Mutating a nanobody against a HipA N-terminal domain-containing protein

The target was a HipA N-terminal domain-containing protein from Gammaproteobacteria.

Target sequence: MGRKVNVFMFGKLAGTIEEFNDQFAFTYSDNYKGKSVSLSLPIAQKTHLSKELHPYFTGLIPEGWLKKRFSEIQKIDERDTFGLLSANGADLLGAITVLPYVREHDSAKQVINT

Starting nanobody, numbered sequentially along the chain: QVQLVESGGGLVQAGDSLRLSCAASGRLSSSTIMAWFRQAPGKEREFVAAIIWGGGRTYYADSVRGRFTISKDNAKNTVNLRMNSLKSEDTAIYYCAALEIRISSGYSSLEFSVYWGQGTQVTVSS

Folding the sequences together gives this model.
């Protein structure tokens, strides 16, 4: 099991991003009735697979000097765009917020290996 | 460590309102995410609502948005879920959770801590 997060659009749960087997899946929630999170992620397609984090989500991460600075402060490799998104997901500008996905068996710790 | 105790569950009729409360014993940081989850028989535990403890921003599952309201009371160290227009599909055990995202010192890892309450049963009869 790889890393997983919830994606909210305007405070509504829209779906999840899951990392596994060197790829990523963005999946809309079954109950989500809002707009597509991006024109490149149409809601008509429930699951969007990609080898890297989808460019829409990568584009939410601070760029340049700020990205390098967050990588240094947070001790997350700047090439780990999913890690940076997850760690900064509550503070993104715009409509999208990213929060941890929690499973019922989670307790005091969940370790996500790369 | 944080201990969480839910209260306020019970048996109600469809269309009724109910208020759940979650009391935290222990310090909650401003970055703590307080949340409600629910689990119906035979289903996985699902997200219901969340609130950022410090800033108070709220988040909802689409199935409850407009009917449920999450709120906090800093003085009582509690998080509440007011549930209006209840439906039979809202029947579940409701769990309070506290989530803290930890940034590990090592690259290539992301960790968080989850503290669960024991749950409170909500049953909505039609």
């Amino acid at each position: 099991m790889g890393r997983k997060v919830n994606v909210f659009m305007f405070g509504k749960l829209a779906g999840t991003i899951e990392e596994f087997n060197d790829q990523f899946a963005f999946t809309y929630s079954d109950n989500y009735k809002g707009k597509s999170v991006s024109l490149s992620l149409p809601i008509a397609q429930k699951t969007h697979l990609s080898k890297e984090l989808h460019p829409y989500f990568t584009g939410l991460i601070p760029e340049g000097w700020l990205k390098k600075r967050f990588s240094e402060i947070q001790k997350i490799d700047e090439r780990d765009t999913f890690g940076l998104l997850s760690a900064n997901g509550a503070d993104l500008l715009g409509a999208i917020t990213v929060l941890p996905y929690v499973r019922e068996h989670d307790s005091a710790k969940q370790v996500i290996n790369t | 460590q944080v201990q969480l105790v839910e209260s306020g569950g019970g048996l109600v009729q469809a269309g009724d309102s109910l208020r759940l409360s979650c009391a935290a014993s222990g310090r909650l940081s401003s970055s703590t995410i307080m949340a409600w989850f629910r689990q119906a028989p035979g289903k996985e535990r699902e997200f219901v609502a969340a609130i950022i403890w410090g800033g108070g921003r709220t988040y909802y599952a689409d199935s409850v948005r407009g009917r449920f309201t999450i709120s906090k009371d800093n003085a009582k160290n509690t998080v509440n879920l007011r549930m209006n227009s209840l439906k039979s599909e809202d029947t579940a055990i409701y769990y309070c959770a506290a989530l803290e995202i930890r940034i590990s010192s090592g690259y290539s890892s992301l960790e968080f801590s989850v503290y669960w309450g024991q749950g409170t049963q909500v049953t909505v009869s039609s």

All structures and binding effects described here were computed, not measured.

The first mutant, S105E with F112N in the binder's CDR3, was evaluated for binding, and the prediction was unfavorable. S105 had no lasting contact, but F112 lay against target P100 and Q110 and shared a backbone hydrogen bond with Q110. The mutant could not be placed reliably, plausibly for want of that aromatic ring, though S105E may have contributed. The starting design remained the reference, the design to beat.

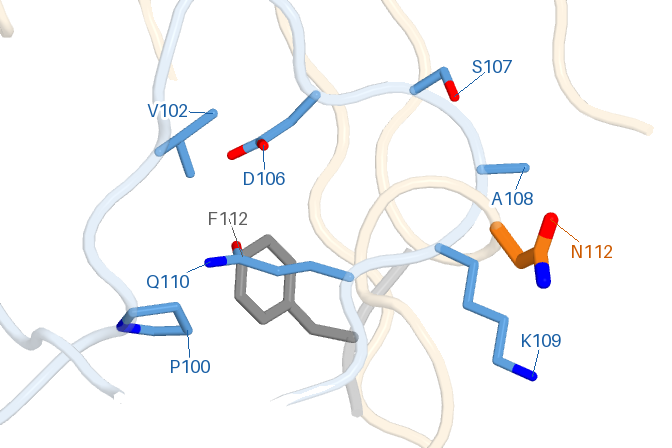
F112N near target P100, V102 and Q110, with the old side chain in gray, the new one in orange and target residues in blue. Dashes in these pictures mark polar contacts in a single prediction; only those that persist from model to model count as bonds in the text.

For the binder carrying I101F and V114Q, predicted association was disfavored relative to the reference. In CDR3, I101 had only grazed target S86, while V114 rested on target V102 and D106. No dependable binding geometry emerged. A polar glutamine may have suited target V102 poorly, or the bulkier phenylalanine may have disturbed the loop.

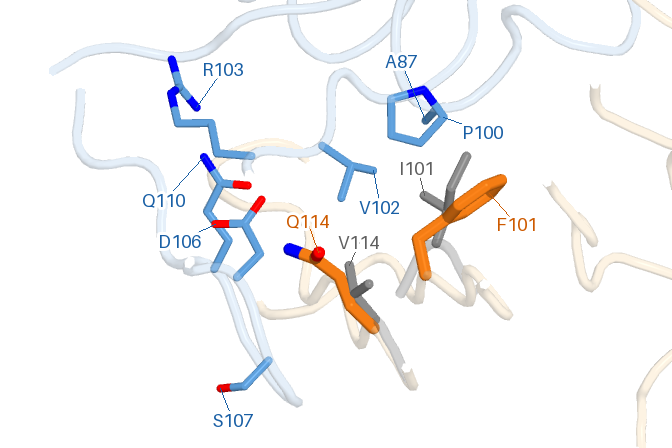
V114Q and I101F, with target A87, P100, V102 and D106.

L99N, compared with the reference, was predicted to reduce affinity. The binder's L99, in CDR3, had sat against target P100 and V102, and with asparagine there the complex became uncertain. The two side chains are similar in size, which suggested that this nonpolar patch needed a hydrophobic partner.

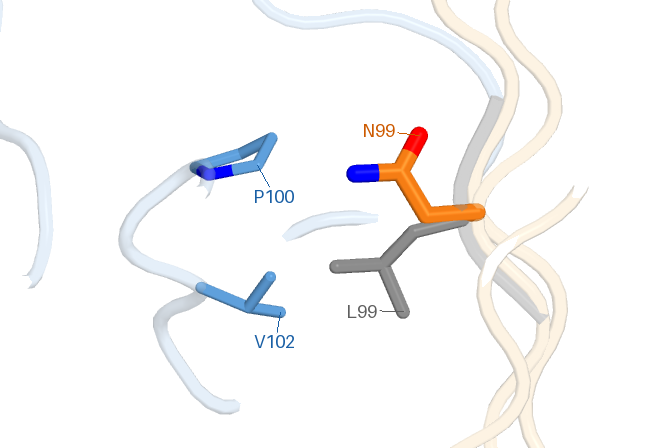
Binder mutation L99N beside target P100 and V102.

Checked in silico, I52V looked like a downgrade. I52, in CDR2, made only glancing contact with target L99, yet trimming it by one carbon left the binder without a convincing position. So faint a contact did not readily explain the result.

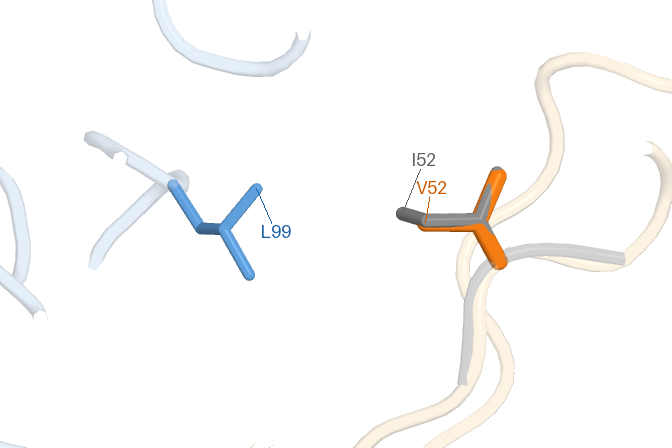
I52V beside target L99.

The binder was next changed by I52M, and what followed for predicted binding was impairment. Methionine offered target L99 a longer, more flexible side chain, but the placement was again unreliable. With shorter and longer replacements both faring worse, isoleucine's particular shape may have helped support CDR2.

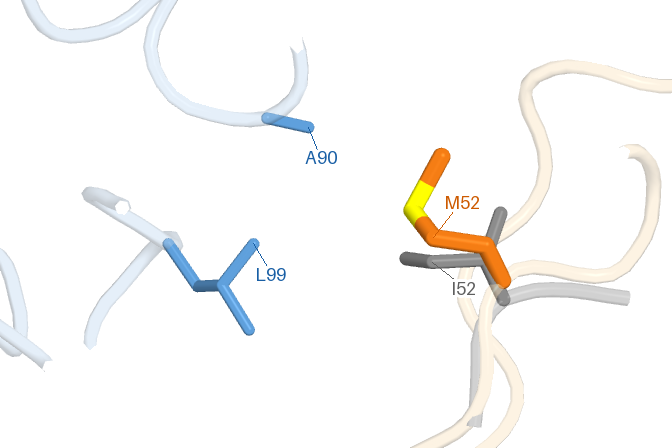
I52M with target A90 and L99.

Given Y59R and R102Y, modelled binding dropped. Y59, in CDR2, had covered F8, T97 and L99 on the target's strands, whereas R102 in CDR3 merely brushed target K109. The mutant had no well-defined bound arrangement. Putting a charge on a largely hydrophobic surface seemed the likelier cause, although neither mutation was tried alone.

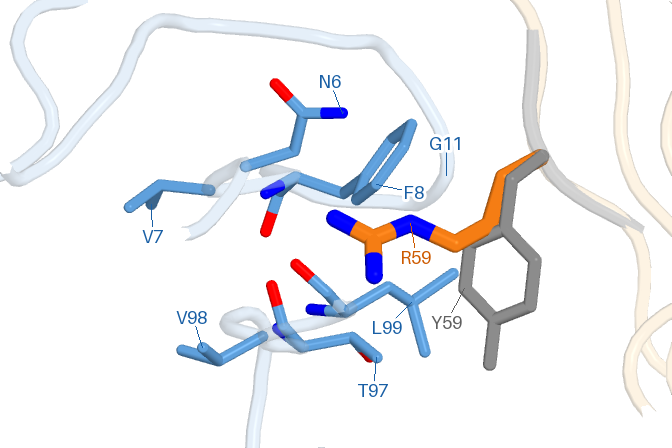
Y59R with target F8, G11, T97 and L99.

Y107H was evaluated for its effect on binding, and the computed verdict was strongly favorable. The CDR3 tyrosine had leaned on K75 in a target loop, while the smaller histidine kept no steady contact. Elsewhere, binder Y59 picked up target G11, and binder V114 formed a backbone hydrogen bond with target A108. Shedding bulk may have let the rest of the nanobody seat better. This mutant became the reference.

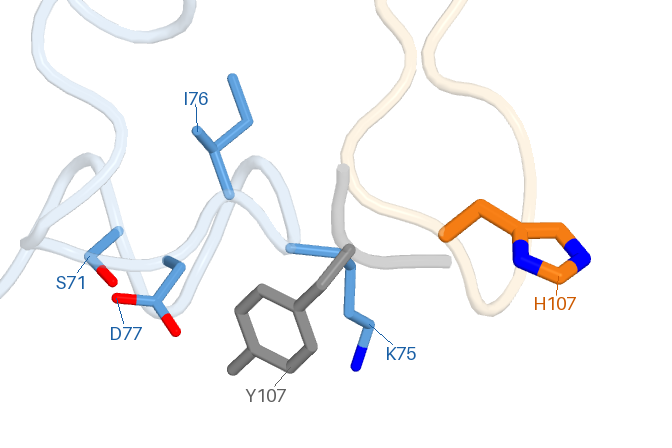
Y107H near target S71, K75, I76 and D77.

With T58N and Y59D in CDR2, the binder's predicted association was heavily disfavored relative to the reference. T58 had hardly reached target G11, but Y59 spanned target F8, G11, T97 and L99. No trustworthy complex was found, probably because a short, charged aspartate could not stand in for the ring, though T58N may have added to the loss.

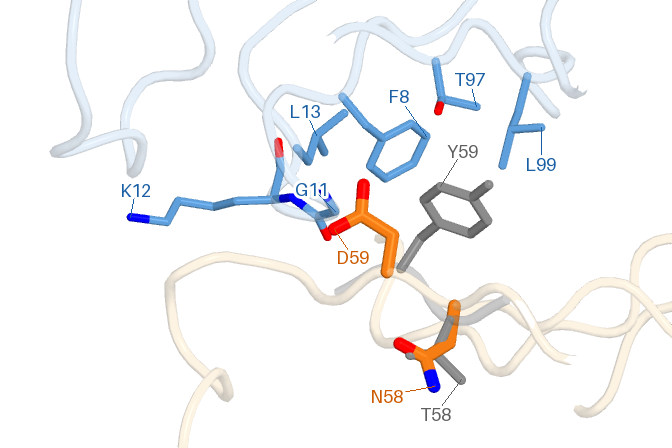
Y59D and T58N, with target F8, G11, T97 and L99.

Y59F with Y115W was predicted to enhance affinity over the reference. F59 kept the tyrosine's partners, target F8, G11, T97 and L99, while dispensing with its hydroxyl. In CDR3, Y115 had skimmed target K109, and W115 instead settled against target A108, although binder I33 lost touch with target P100. Either the less polar ring or the new tryptophan contact could have accounted for the gain. Both mutations were carried forward.

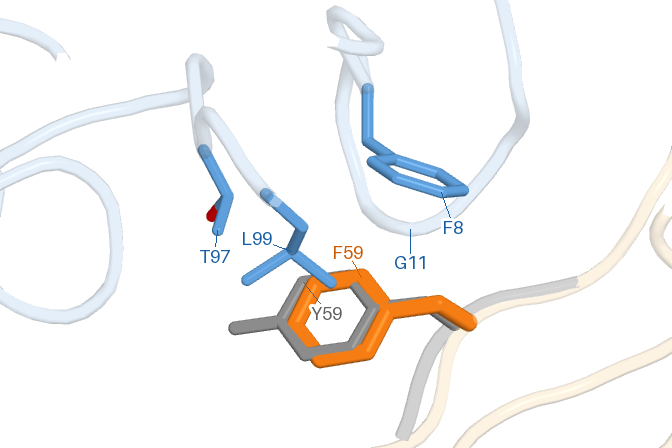
Y59F with target F8, G11, T97 and L99.

In silico, the reversal F59Y together with I103L looked like a step down. Position 59 kept the same neighbors, and CDR3 residue 103 still met Q74 on a target helix. Binder S113 gained contact with target A108, but binder R57 lost its hydrogen bond to the backbone of target A90. The result fitted a preference for phenylalanine at 59, but the leucine could equally have been responsible.

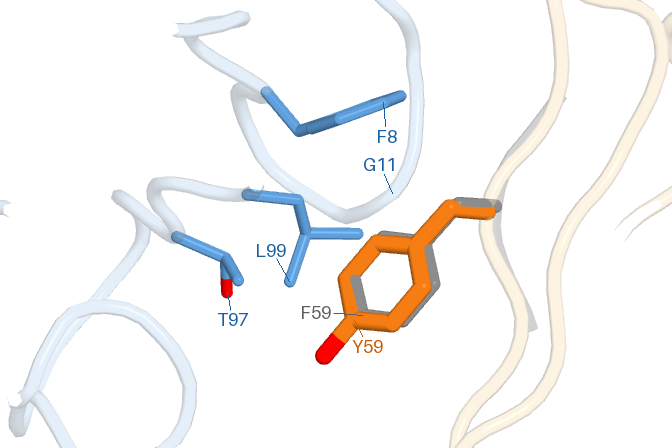
F59Y with target F8, G11, T97 and L99.

The binder was then changed by H107Q and V114M, and the predicted consequence was severe impairment. H107 had only a fleeting contact with target K75, whereas V114 fitted against target V102 and D106 and bonded through its backbone to target A108. The mutant found no reliable position. Methionine may have been too long for that site, though an effect of the glutamine could not be excluded.

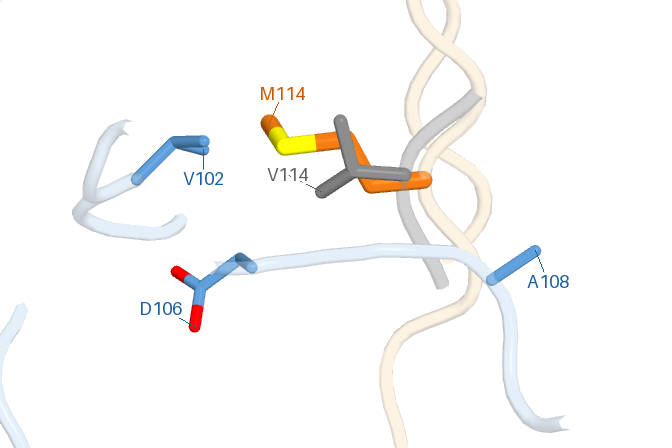
V114M with target V102, D106 and A108.

With L99I and I101D in CDR3, computed binding rose. I99 retained the leucine's contacts with target P100 and V102. I101 had by now come to rest on target P100, and D101 gave up that contact without gaining a steady new one. The contacts did not explain the improvement, which might have come from isoleucine's branching or from aspartate's ease in water. The double mutant became the reference.

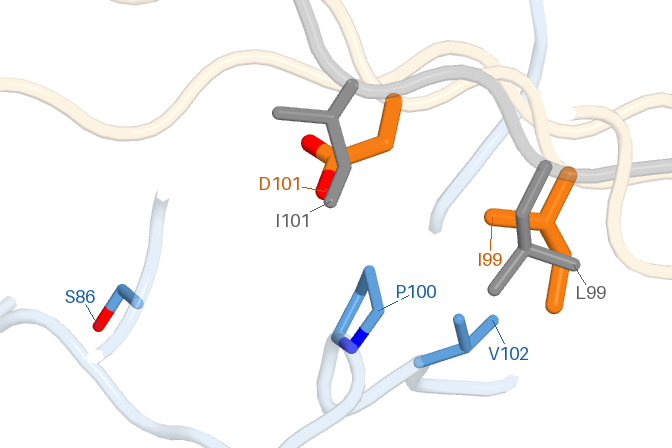
Binder mutations L99I and I101D, with target S86, P100 and V102.

F59I with G106L was assessed next, and the prediction was very unfavorable. F59 had lain across target F8, G11, T97 and L99, while G106 in CDR3 scarcely met target K75. The new complex was too uncertain to read. Isoleucine is hydrophobic but lacks a broad, flat face, and replacing glycine may also have strained CDR3.

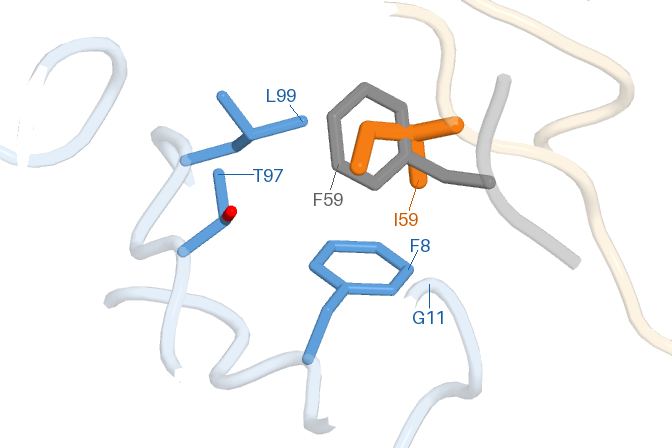
F59I with target F8, G11, T97 and L99.

For the binder carrying F59A and S108E, modelled association was strongly disfavored against the reference. S108, in CDR3, had no regular partner on the target, while alanine removed the whole ring that had covered the patch around target F8. The lost packing seemed the simplest reason why no clear binding mode appeared, though the added charge was not tested separately.

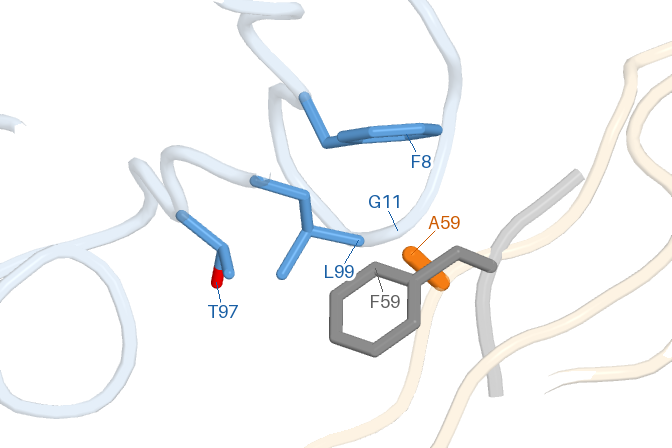
F59A with target F8, G11, T97 and L99.

I99P, compared with the reference, was predicted to reduce affinity sharply. I99 had pressed against target P100 and V102, and the proline mutant could not be positioned with confidence. Proline has less reach, restricts the backbone and lacks an amide hydrogen, so it may have both thinned the contact and distorted the base of CDR3.

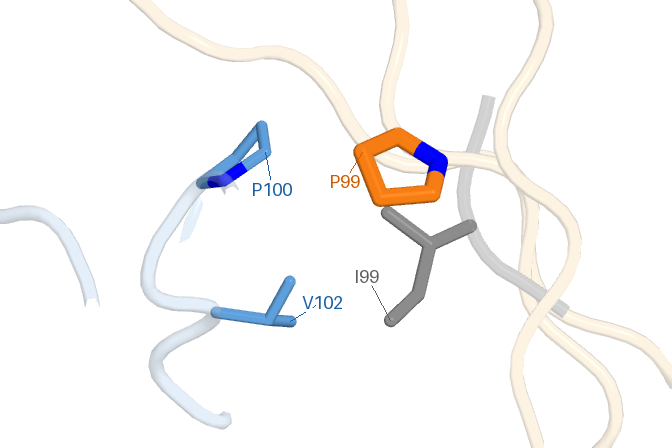
I99P beside target P100 and V102.

Checked computationally, F59I with V114I looked like a major downgrade. The pair altered both the ring on the target's F8 patch and the valine beside target V102 and A108, and left the bound geometry unresolved. F59I had now fared badly with two different companions, which pointed toward the missing ring without clearing the extra carbon at 114.

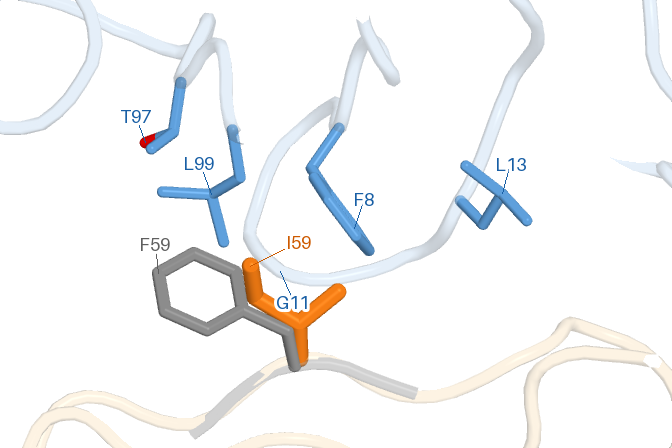
F59I with target F8, G11, L13, T97 and L99.

The binder was changed by F59M and L110V, and a large impairment in predicted binding followed. M59 still reached target F8, T97 and L99, but no longer G11. In CDR3, L110 had touched target R3 and S86, whereas V110 met target G83, S86 and A87. Binder I52 gained contact with target A90, but binder R57 lost its hydrogen bond to that residue's backbone, and binder D62 lost its packing and salt bridge with target K12. Together, the mutations appeared to shift CDR2 at the expense of its polar contacts.

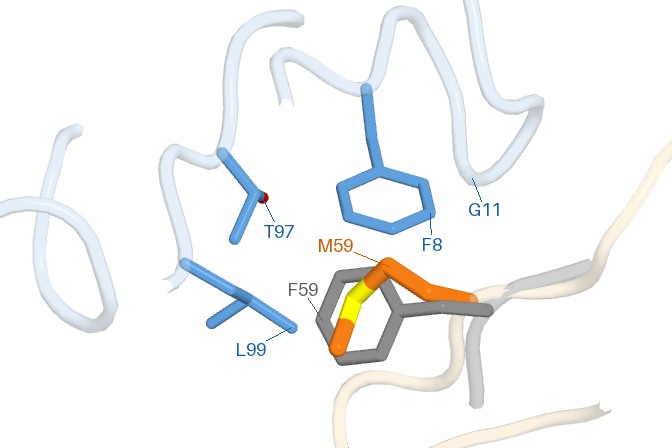
F59M with target F8, G11, T97 and L99.

Given T58Q, expected binding stayed about level. Threonine and glutamine alike only grazed target G11, so this CDR2 side chain seemed to contribute little to the interface. The mutation was not kept.

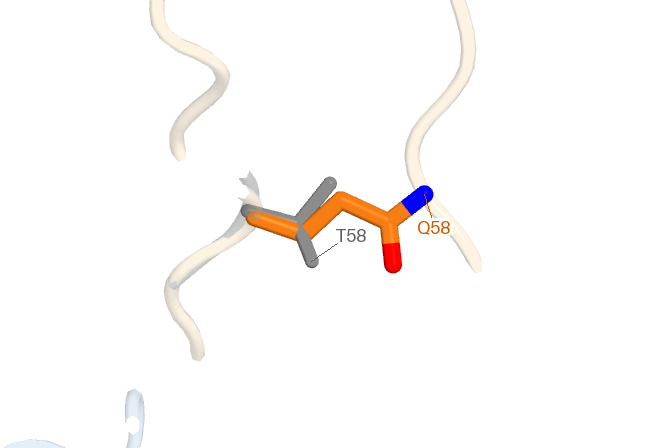
T58Q, with no target residue near enough to be drawn.

The best design overall carried Y59F, L99I, I101D, Y107H and Y115W. It had a confidently modelled interface and was predicted to bind far better than the starting nanobody.

Final sequence: QVQLVESGGGLVQAGDSLRLSCAASGRLSSSTIMAWFRQAPGKEREFVAAIIWGGGRTFYADSVRGRFTISKDNAKNTVNLRMNSLKSEDTAIYYCAAIEDRISSGHSSLEFSVWWGQGTQVTVSS

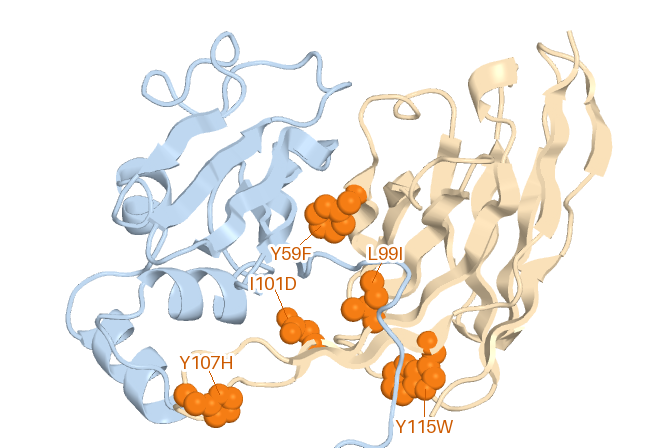
The final complex, with the target in pale blue, the binder in pale orange and side chains that differ from the start as orange spheres.

The predictions favored a binder that covered two largely hydrophobic patches on this target. The first, formed by target F8, G11, T97 and L99, was best served by an aromatic ring at binder position 59, with phenylalanine perhaps ahead of tyrosine. Every mutant with a charged, small or nonaromatic hydrophobic residue there fared worse, although each carried a second mutation. Around that ring, binder F47 also met target F8, binder Y60 made backbone hydrogen bonds with target G11 and L13, binder R57 bonded to target A90 and T97, and binder D62 formed a salt bridge with target K12.

The second patch, target P100 and V102, favored a branched hydrophobic residue, isoleucine or leucine, at binder position 99. An aromatic F112 and a compact V114 also seemed worth keeping, though that evidence came from double mutants. The binder's framework completed the site, with F37 and W116 against target V102, and Q39 and R45 engaging target E104.

Away from these patches, the predictions favored isoleucine at binder position 52 and strongly preferred histidine to tyrosine at 107, even though histidine touched the target less. They argued against asparagine or proline at 99, against giving up the ring at 59 and, more tentatively, against a small polar residue at 112 or anything larger than valine at 114.